The site on this target, an Fe2OG dioxygenase domain-containing protein from Verrucomicrobiota, poses a problem of mixed chemistry. Acidic and basic side chains lie among prolines, glycines and small hydrophobic patches, much of it on loops. An antibody Fv has to cover this surface while replacing the water around any charge it buries. Every structure here is a model, and every change in binding is predicted rather than measured.

Target sequence: MEELLEGMDRHGWATMPGCVGDEDSRRLRRECQDACDLGAFHQAGVGRGDGTAVRAEIRSDRVLWLQPGEEAVEQAIYLAKLELVRLALNRRFFLGLFDFEGHFAIYPEGGFYKPHLDRHSGTTARVVTVILYLNPDWQAGDGGELKLWTNSGEQSGDFELIEPRMGTIVCFMAGEFWHEVLPATKERMSITGWFRQR

Starting Fv sequences: VH: QVQLQQSDAELVKPGASVKISCKASGYDFVDDLMHWAKQKPEQGLEWIGYIYPRIGKTKYNEKFKGKATLTADKSSSTAYMQLNSLTSEDSAVYFCKRIKDDHWGQGTTLTVSS VL: DIQMTQSPASLSVSVGETVTITCRASENINGNLAWYQQKQGKSPQLLVYAASNLEDGVPSRFSGSGSGTQYSLKINSLQSEDFGSYYCQHYLKSPFTFGGGTRLEIK

The two are predicted to dock like this:
């Protein structure tokens, strides 16, 4: 918790390897995989509301939106952890974070997401992006890195490459940091979501 | 603005090797996979494999393991495919393609003739 | 490996007709399917991705459909520029196999 708050204070972004333990992460991954096998996932879109469209040339993941109150125990445990994060961010930074929306995301082999900001004209309520990675045994060289440009508002210059290793949480200000998912060389799973303001 | 420029057609003898190039421009070469495909005359497309240039990691269709070797030169933004021990079955048009956008190279015709 | 069975192998049709091309995957590919058009002597061009989404600039007379293992490309009111070859390809996991192709010829 304190490492996350310190990174958010210093840079507006933070990474927390091993933030969710292996057992909980594997149970979430199994839930994600089971839902995918049952056909519950949809191709991800870009935009919002009636302007949402599937653009595989922009992103190629499939998603399943989390439904509060119908989640499995592991999902509920993760959401409870996120509630603590929301309260801590509000207390430290006065962000007015009201709720959380999120989804499982699965990128197939070769899957990617071109550079974007998470807060745009169709998603102006998104303040903080929070990602949990669910990929065991991810090696250097497997691709699928989150490329996060660390100069606020710029899609150029300095960047971090963050491997999508199981149990890692990444947080960043949704309106400030351009980012992309580089092509993965194997299936890549995550829970991606946003703390929102009213 | 994205371009994939492949090397010229090749006429080679059986048993030789050839190295086909694919020079990329208009995007960050190390941030995308480069795929290769084979197309024999009047036949379908076959997926050969890909390379991730940032790290040199490759994946091959099992059919082409030992036949094809994929490499990349990050400094020149160029991907290469070497084909070994050529036979008439290797005569085809070979394409490179990036995954993020629907951009294909123009194709390189390889003719293996005795 | 996932096998893609495309049919028919060829069609001879007239301008204005409606054409349907099918692809069957040997296992569930979860809508990870693309359709390509290829004119003679040219590189393939993407028509449809994610089974049913038209690539920008593709005429609305083209449509893709299907799920699981069964997929189709439909061309309504065929135009003279639509003649050529068509390929499906799955992109779920490597190898990213293509269907055998369909040659669409003017009658």
């Amino acid at each position: 918790m304190e490492e996350l708050l310190e990174g958010m204070d210093r840079h507006g972004w933070a990474t927390m390897p091993g933030c969710v333990g292996d057992e909980d992460s594997r149970r979430l991954r199994r839930e994600c995989q089971d839902a995918c096998d049952l056909g519950a996932f949809h191709q991800a879109g870009v935009g919002r509301g009636d302007g949402t469209a599937v653009r595989a040339e922009i992103r190629s993941d499939r998603v399943l939106w989390l439904q509060p109150g119908e989640e499995a125990v592991e999902q509920a445990i993760y959401l409870a952890k996120l509630e603590l994060v929301r309260l801590a961010l509000n207390r430290r930074f006065f962000l007015g974070l009201f709720d959380f929306e999120g989804h499982f995301a699965i990128y197939p082999e070769g899957g990617f997401y071109k550079p974007h900001l998470d807060r745009h004209s169709g998603t102006t309520a998104r303040v903080v992006t929070v990602i949990l990675y669910l990929n065991p045994d991810w090696q250097a060289g497997d691709g699928g890195e989150l490329k996060l440009w660390t100069n606020s508002g710029e899609q150029s210059g300095d960047f971090e490459l963050i491997e999508p290793r199981m149990g890692t949480i990444v947080c960043f200000m949704a309106g400030e940091f351009w980012h992309e998912v580089l092509p993965a060389t194997k299936e890549r799973m995550s829970i991606t979501g946003w703390f929102r303001q009213r | 603005q994205v371009q994939l420029q492949q090397s010229d057609a090749e006429l080679v003898k059986p048993g030789a090797s050839v190295k086909i190039s694919c020079k990329a421009s208009g995007y960050d070469f190390v941030d995308d996979l480069m795929h290769w495909a084979k197309q024999k005359p009047e036949q379908g497309l076959e997926w050969i494999g890909y390379i991730y240039p940032r790290i040199g990691k490759t994946k091959y269709n099992e059919k082409f393991k030992g036949k094809a070797t994929l490499t990349a030169d990050k400094s020149s933004s160029t991907a290469y495919m070497q084909l070994n021990s050529l036979t008439s079955e290797d005569s085809a048009v070979y394409f490179c393609k990036r995954i993020k956008d629907d951009h294909w190279g123009q194709g390189t015709t390889l003719t293996v003739s005795s | 490996d996932i096998q893609m069975t495309q049919s028919p192998a060829s069609l001879s049709v007239s301008v204005g007709e409606t054409v349907t091309i099918t692809c069957r995957a040997s296992e569930n590919i979860n809508g990870n399917l693309a359709w390509y058009q290829q004119k003679q002597g040219k590189s393939p061009q993407l028509l449809v991705y994610a089974a049913s989404n038209l690539e920008d600039g593709v005429p609305s007379r083209f449509s893709g459909s299907g799920s699981g293992t069964q997929y189709s490309l439909k061309i309504n009111s065929l135009q003279s520029e639509d003649f050529g070859s068509y390929y499906c390809q799955h992109y779920l996991k490597s190898p990213f196999t293509f269907g055998g192709g369909t040659r669409l010829e003017i009658k």

Residues are numbered sequentially along each chain, not by an antibody numbering scheme.

## Design 1: light-chain L92I

Light-chain L92I leaves predicted affinity essentially unchanged, and the starting Fv remains the running best. In CDR-L3, leucine and isoleucine both merely graze the target's Pro108 and Glu109, so moving the side-chain branch probably alters little.

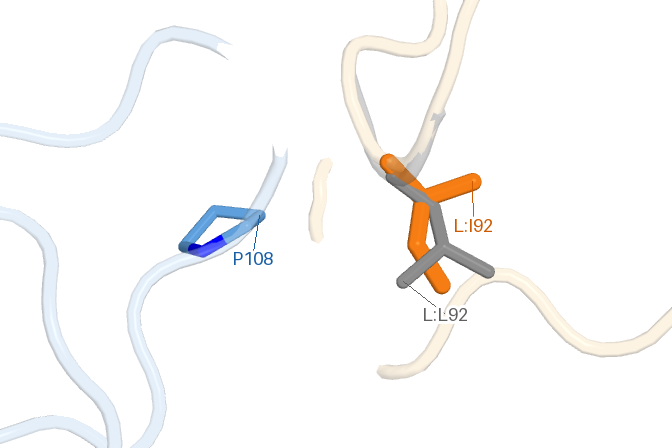
Light-chain L92I beside target Pro108, with the old side chain gray, the new one orange and the target blue. These views use one predicted model apiece and draw its polar contacts as dashes; some don't hold up in repeat predictions, and the text doesn't count them.

## Design 2: light-chain N32Y

With light-chain N32Y, predicted affinity is higher, and this becomes the running best. The CDR-L1 asparagine hardly reaches the target's Arg62 and Pro108. Tyrosine rests against both and hydrogen-bonds to the backbone of target Ser60. A ring that covers proline and the arginine stem, tipped with a polar group, plausibly suits this spot well.

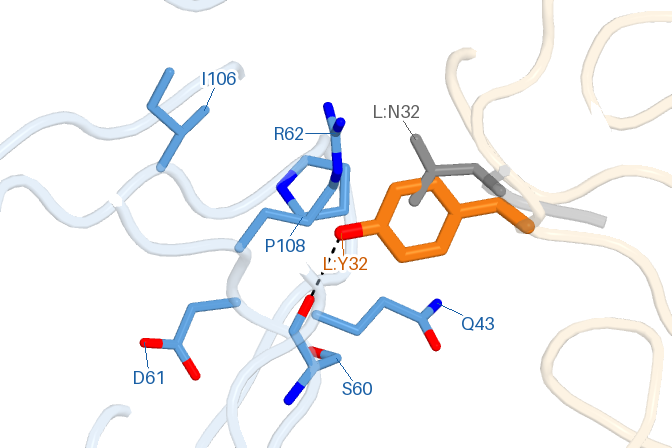
Light-chain N32Y among target Ser60, Arg62 and Pro108.

## Design 3: heavy-chain D32L+Y52F

Heavy-chain D32L+Y52F ranks far worse than the running best. Leu32 in CDR-H1 reaches the target's Phe112, whereas the aspartate only brushed target Pro183. In CDR-H2, Phe52 lies against that proline, giving up the tyrosine's hydrogen bond to target Glu145 and its contact with Gly141 and Gly143. The added hydrophobic contact may not repay the lost polar groups, but neither substitution can be blamed separately.

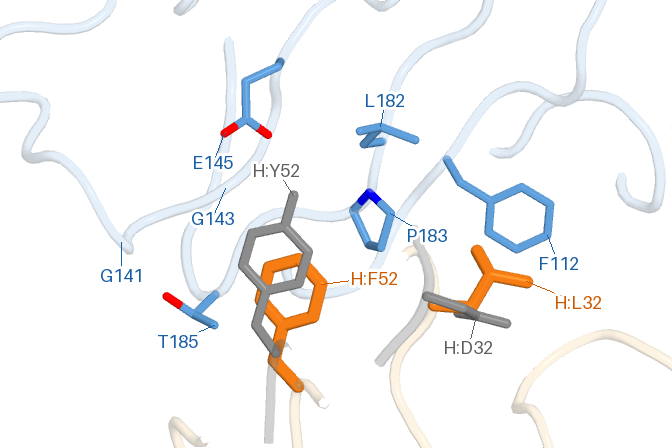
Heavy-chain D32L+Y52F near target Phe112, Glu145 and Pro183.

## Design 4: light-chain Y32S+F96P

Light-chain Y32S+F96P is predicted to destabilize the complex severely, and no reliable binding geometry emerges. The pair removes one ring from the target's Arg62 and Pro108 and another, in CDR-L3, from target Glu109. Serine is probably too short to substitute, and proline may reshape the loop, though the new contacts are unknown.

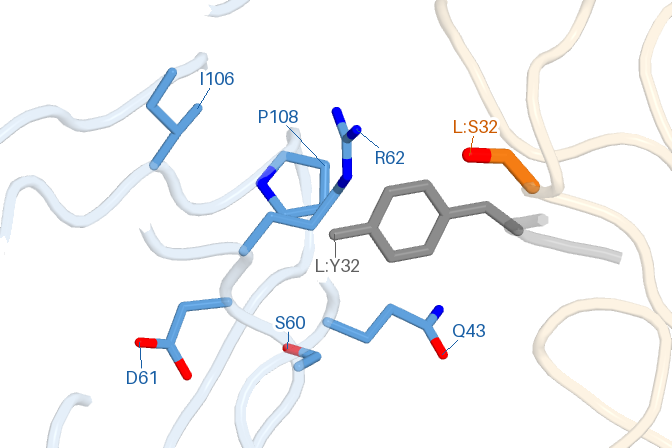
Light-chain Y32S, laid onto the earlier design's pose, near target Ser60, Arg62 and Pro108.

## Design 5: heavy-chain G56D+K100L

Heavy-chain G56D+K100L ranks better, and both substitutions are carried forward. Position 56 in CDR-H2 has no consistent target contact before or after. In CDR-H3, Lys100 lay against the target's Phe112 and Pro183 and paired with Glu180; leucine meets target Ala56 instead.

The surrounding charges change partners. Heavy-chain Asp28 and Asp31 lose their salt bridges to target Lys147, and Asp31 escapes the like charge of target Glu180. Heavy-chain Asp32 now pairs with target Lys114, and heavy-chain Arg54 with target Glu145, while heavy-chain Tyr52 settles against target Pro183. This rearrangement may explain the gain, which cannot be assigned to either substitution alone.

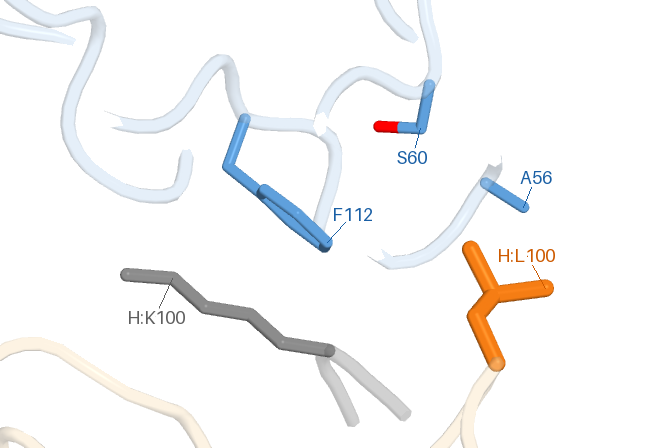
Heavy-chain K100L near target Ala56, Ser60 and Phe112, with the old binder laid onto the new pose.

## Design 6: heavy-chain Y52E + light-chain Y32R

Predicted affinity is much lower for heavy-chain Y52E + light-chain Y32R, whose placement on the target is uncertain. Both tyrosines had covered target prolines, Pro183 and Pro108 respectively. In the earlier pose, the glutamate would sit near the target's Glu145 and the arginine near its Arg62, so repulsion could compound the loss of the rings.

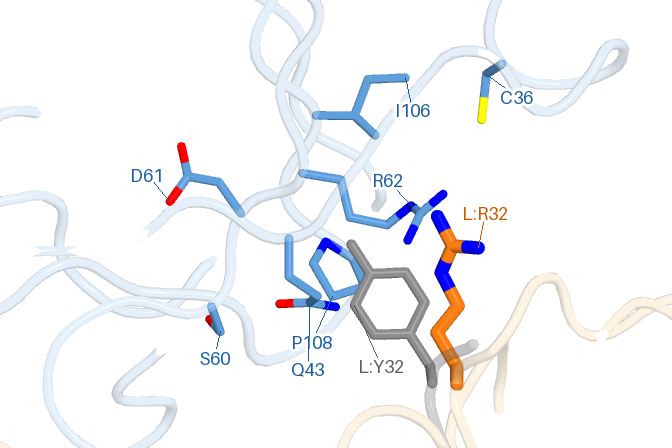
Light-chain Y32R, laid onto the earlier design's pose, near target Arg62 and Pro108.

## Design 7: heavy-chain Y50K

Heavy-chain Y50K ranks worse. The CDR-H2 tyrosine lies along the target's Glu109 and hydrogen-bonds to it; lysine keeps the contact and forms a salt bridge. However, heavy-chain Lys59 already pairs with that glutamate, so another flexible cation may add less than the rigid ring provided. Heavy-chain Lys57 also loses its bridge to target Asp142.

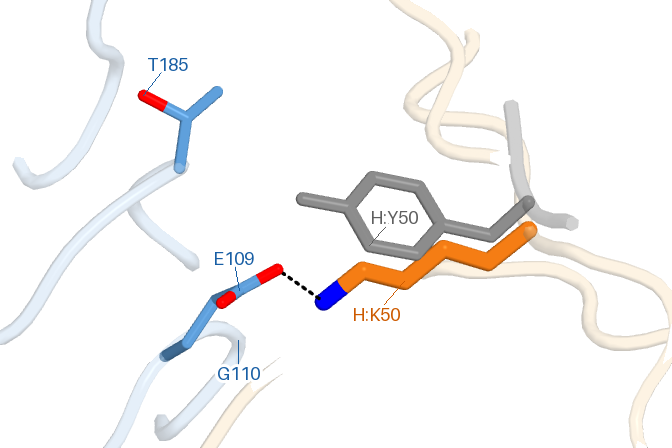
Heavy-chain Y50K beside target Glu109, Gly110 and Thr185.

## Design 8: heavy-chain D31E

Heavy-chain D31E makes no appreciable difference to predicted affinity and is not kept. Asp31 in CDR-H1 touches the target's Leu182. The longer glutamate bridges to target Lys147 but also approaches target Glu180, so attraction and repulsion may cancel.

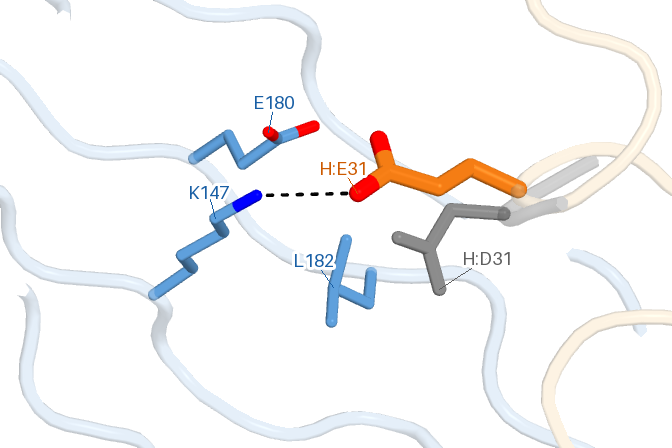
Heavy-chain D31E near target Lys147, Glu180 and Leu182.

## Design 9: light-chain N30W+Y32V

The pair light-chain N30W+Y32V is predicted to destabilize the complex. Trp30 in CDR-L1 spreads across the target's Cys36, Asp37, Gly39 and Arg62, but lacks the backbone hydrogen bond that Asn30 made to Arg62. Val32 only skims that arginine and leaves target Pro108. Losing the tyrosine is a plausible cause given design 2, although tryptophan's own effect is unresolved.

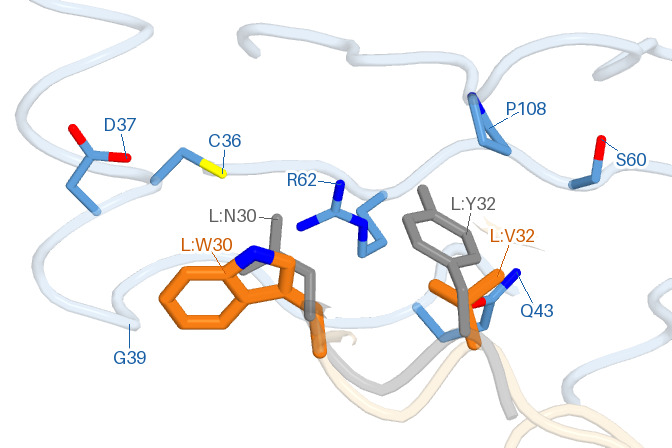
Light-chain N30W+Y32V near target Cys36, Asp37, Arg62 and Pro108.

## Design 10: heavy-chain D102E + light-chain N30H

Heavy-chain D102E + light-chain N30H gives higher predicted affinity and becomes the running best. Neither acid at position 102 in CDR-H3 holds a lasting target contact. His30 stays against the target's Arg62, without the earlier backbone hydrogen bond. Next to it, the light-chain Gly31 backbone gains a hydrogen bond to target Gln43, which light-chain Tyr32 now touches too. CDR-L1 may be better seated, but the two substitutions are not tested apart.

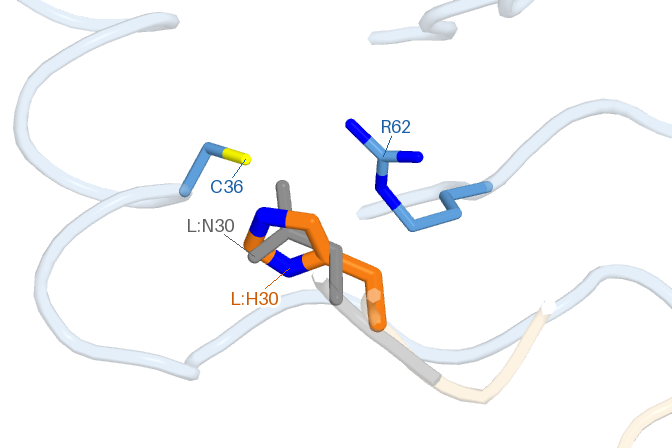
Light-chain N30H beside target Cys36 and Arg62.

## Design 11: heavy-chain K59N + light-chain N53M

Predicted affinity is lower with heavy-chain K59N + light-chain N53M. Lys59 in CDR-H2 bridges to the target's Glu109 and hydrogen-bonds to the backbone of its Thr185; the shorter, neutral asparagine manages only a hydrogen bond to Glu109. In CDR-L2, methionine trades contact with target Val54 for Val46, and light-chain Asp56 loses its bridge to target Arg55. Weaker charge pairing on either side could account for the result.

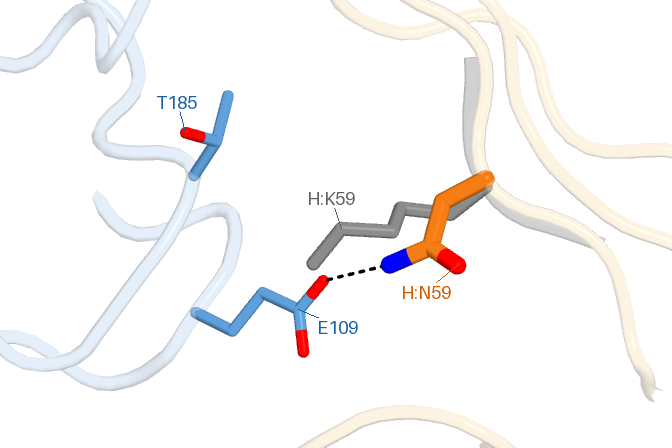
Heavy-chain K59N near target Glu109 and Thr185.

## Design 12: heavy-chain R54Y+I55Y

Heavy-chain R54Y+I55Y ranks worse than the running best. At the tip of CDR-H2, Arg54's salt bridge to the target's Glu145 disappears, and Tyr54 finds no stable partner. Tyr55 retains the isoleucine's contact with target Gly141 and adds a hydrogen bond to Glu145, perhaps only a partial replacement for the charge pair.

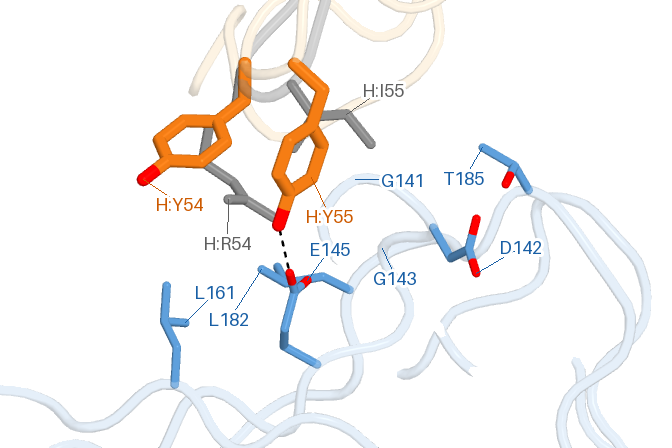
Heavy-chain R54Y+I55Y near target Gly141, Glu145 and Leu161.

## Design 13: heavy-chain I55V + light-chain S94L

Heavy-chain I55V + light-chain S94L sharply lowers predicted affinity and yields no trustworthy model of the complex. Valine shortens the side chain that touched the target's Gly141. Ser94 in CDR-L3 held target Glu109 through both backbone and side chain, and leucine has no hydroxyl to offer. A hydrophobic group beside that carboxylate could be costly, but this is conjecture with two changes and no dependable pose.

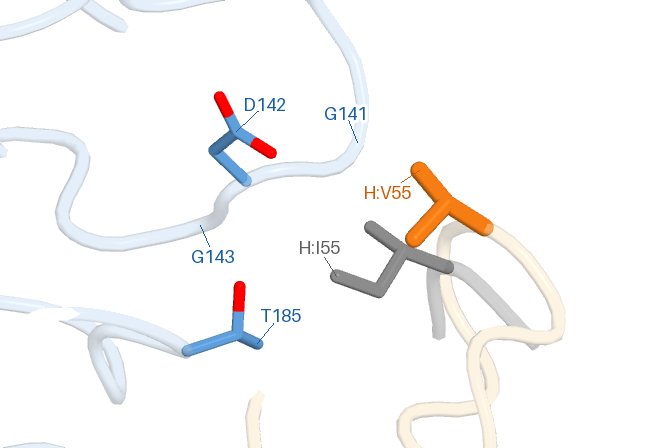
Heavy-chain I55V near target Gly141, Asp142 and Gly143.

## Design 14: light-chain L92I

On the current running best, light-chain L92I ranks about level and is not kept. Either side chain only brushes the target's Arg62, Pro108 and Glu109, consistent with a peripheral position, as in design 1.

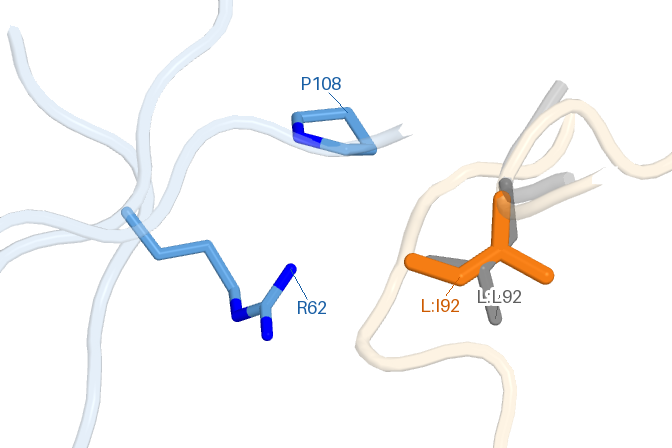
Light-chain L92I near target Arg62 and Pro108.

## Design 15: heavy-chain R54F

Heavy-chain R54F is predicted to destabilize the complex greatly. Phenylalanine reaches the target's Leu161 and Leu182 but forfeits the salt bridge to Glu145. Across the interface, light-chain Gly31 and Tyr32 also lose hold of target Gln43. Together with design 12, this suggests that the positive charge is worth more here than an aromatic ring; the milder loss there may reflect heavy-chain Tyr55 supplying Glu145 with a partner.

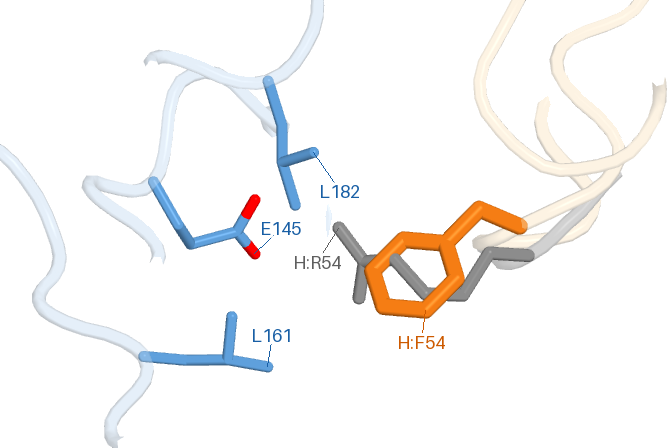
Heavy-chain R54F near target Glu145, Leu161 and Leu182.

## The overall best and what the site favors

Design 10 is the overall best, combining light-chain N30H+N32Y with heavy-chain G56D+K100L+D102E. Its predicted affinity is far higher than the starting Fv's, and its interface is modelled with confidence. None of its three heavy-chain substitutions makes a steady target contact, so any contribution from them may be indirect.

Final Fv sequences: VH: QVQLQQSDAELVKPGASVKISCKASGYDFVDDLMHWAKQKPEQGLEWIGYIYPRIDKTKYNEKFKGKATLTADKSSSTAYMQLNSLTSEDSAVYFCKRILDEHWGQGTTLTVSS VL: DIQMTQSPASLSVSVGETVTITCRASENIHGYLAWYQQKQGKSPQLLVYAASNLEDGVPSRFSGSGSGTQYSLKINSLQSEDFGSYYCQHYLKSPFTFGGGTRLEIK

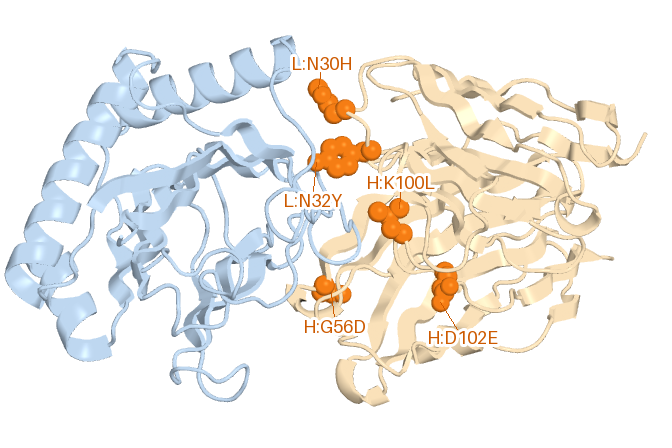
The final complex, with the target pale blue, the binder pale orange and side chains that differ from the start as orange spheres.

The predictions favor tyrosine at light-chain 32, covering the target's Arg62 and Pro108 and hydrogen-bonding to the Ser60 backbone. This is the only gain traced to a single substitution. Histidine is accommodated beside it at light-chain 30.

The target's acids appear to need specific partners. Glu145 favors arginine at heavy-chain 54. Glu109 is enclosed by the rings of heavy-chain Tyr50 and light-chain Phe96, the charge of heavy-chain Lys59 and the small polar light-chain Ser94; of these, only Tyr50 is tested alone. The best model also pairs heavy-chain Lys57 with target Asp142 and heavy-chain Asp32 with target Lys114, and sets heavy-chain Tyr52 against target Pro183.

The predictions argue against aromatics at heavy-chain 54 and lysine at heavy-chain 50. Less certainly, since the evidence comes from paired substitutions, they disfavor small or charged replacements for light-chain Tyr32 and the removal of polar groups around target Glu109. Conservative changes at light-chain 92 and heavy-chain 31 offer no predicted advantage.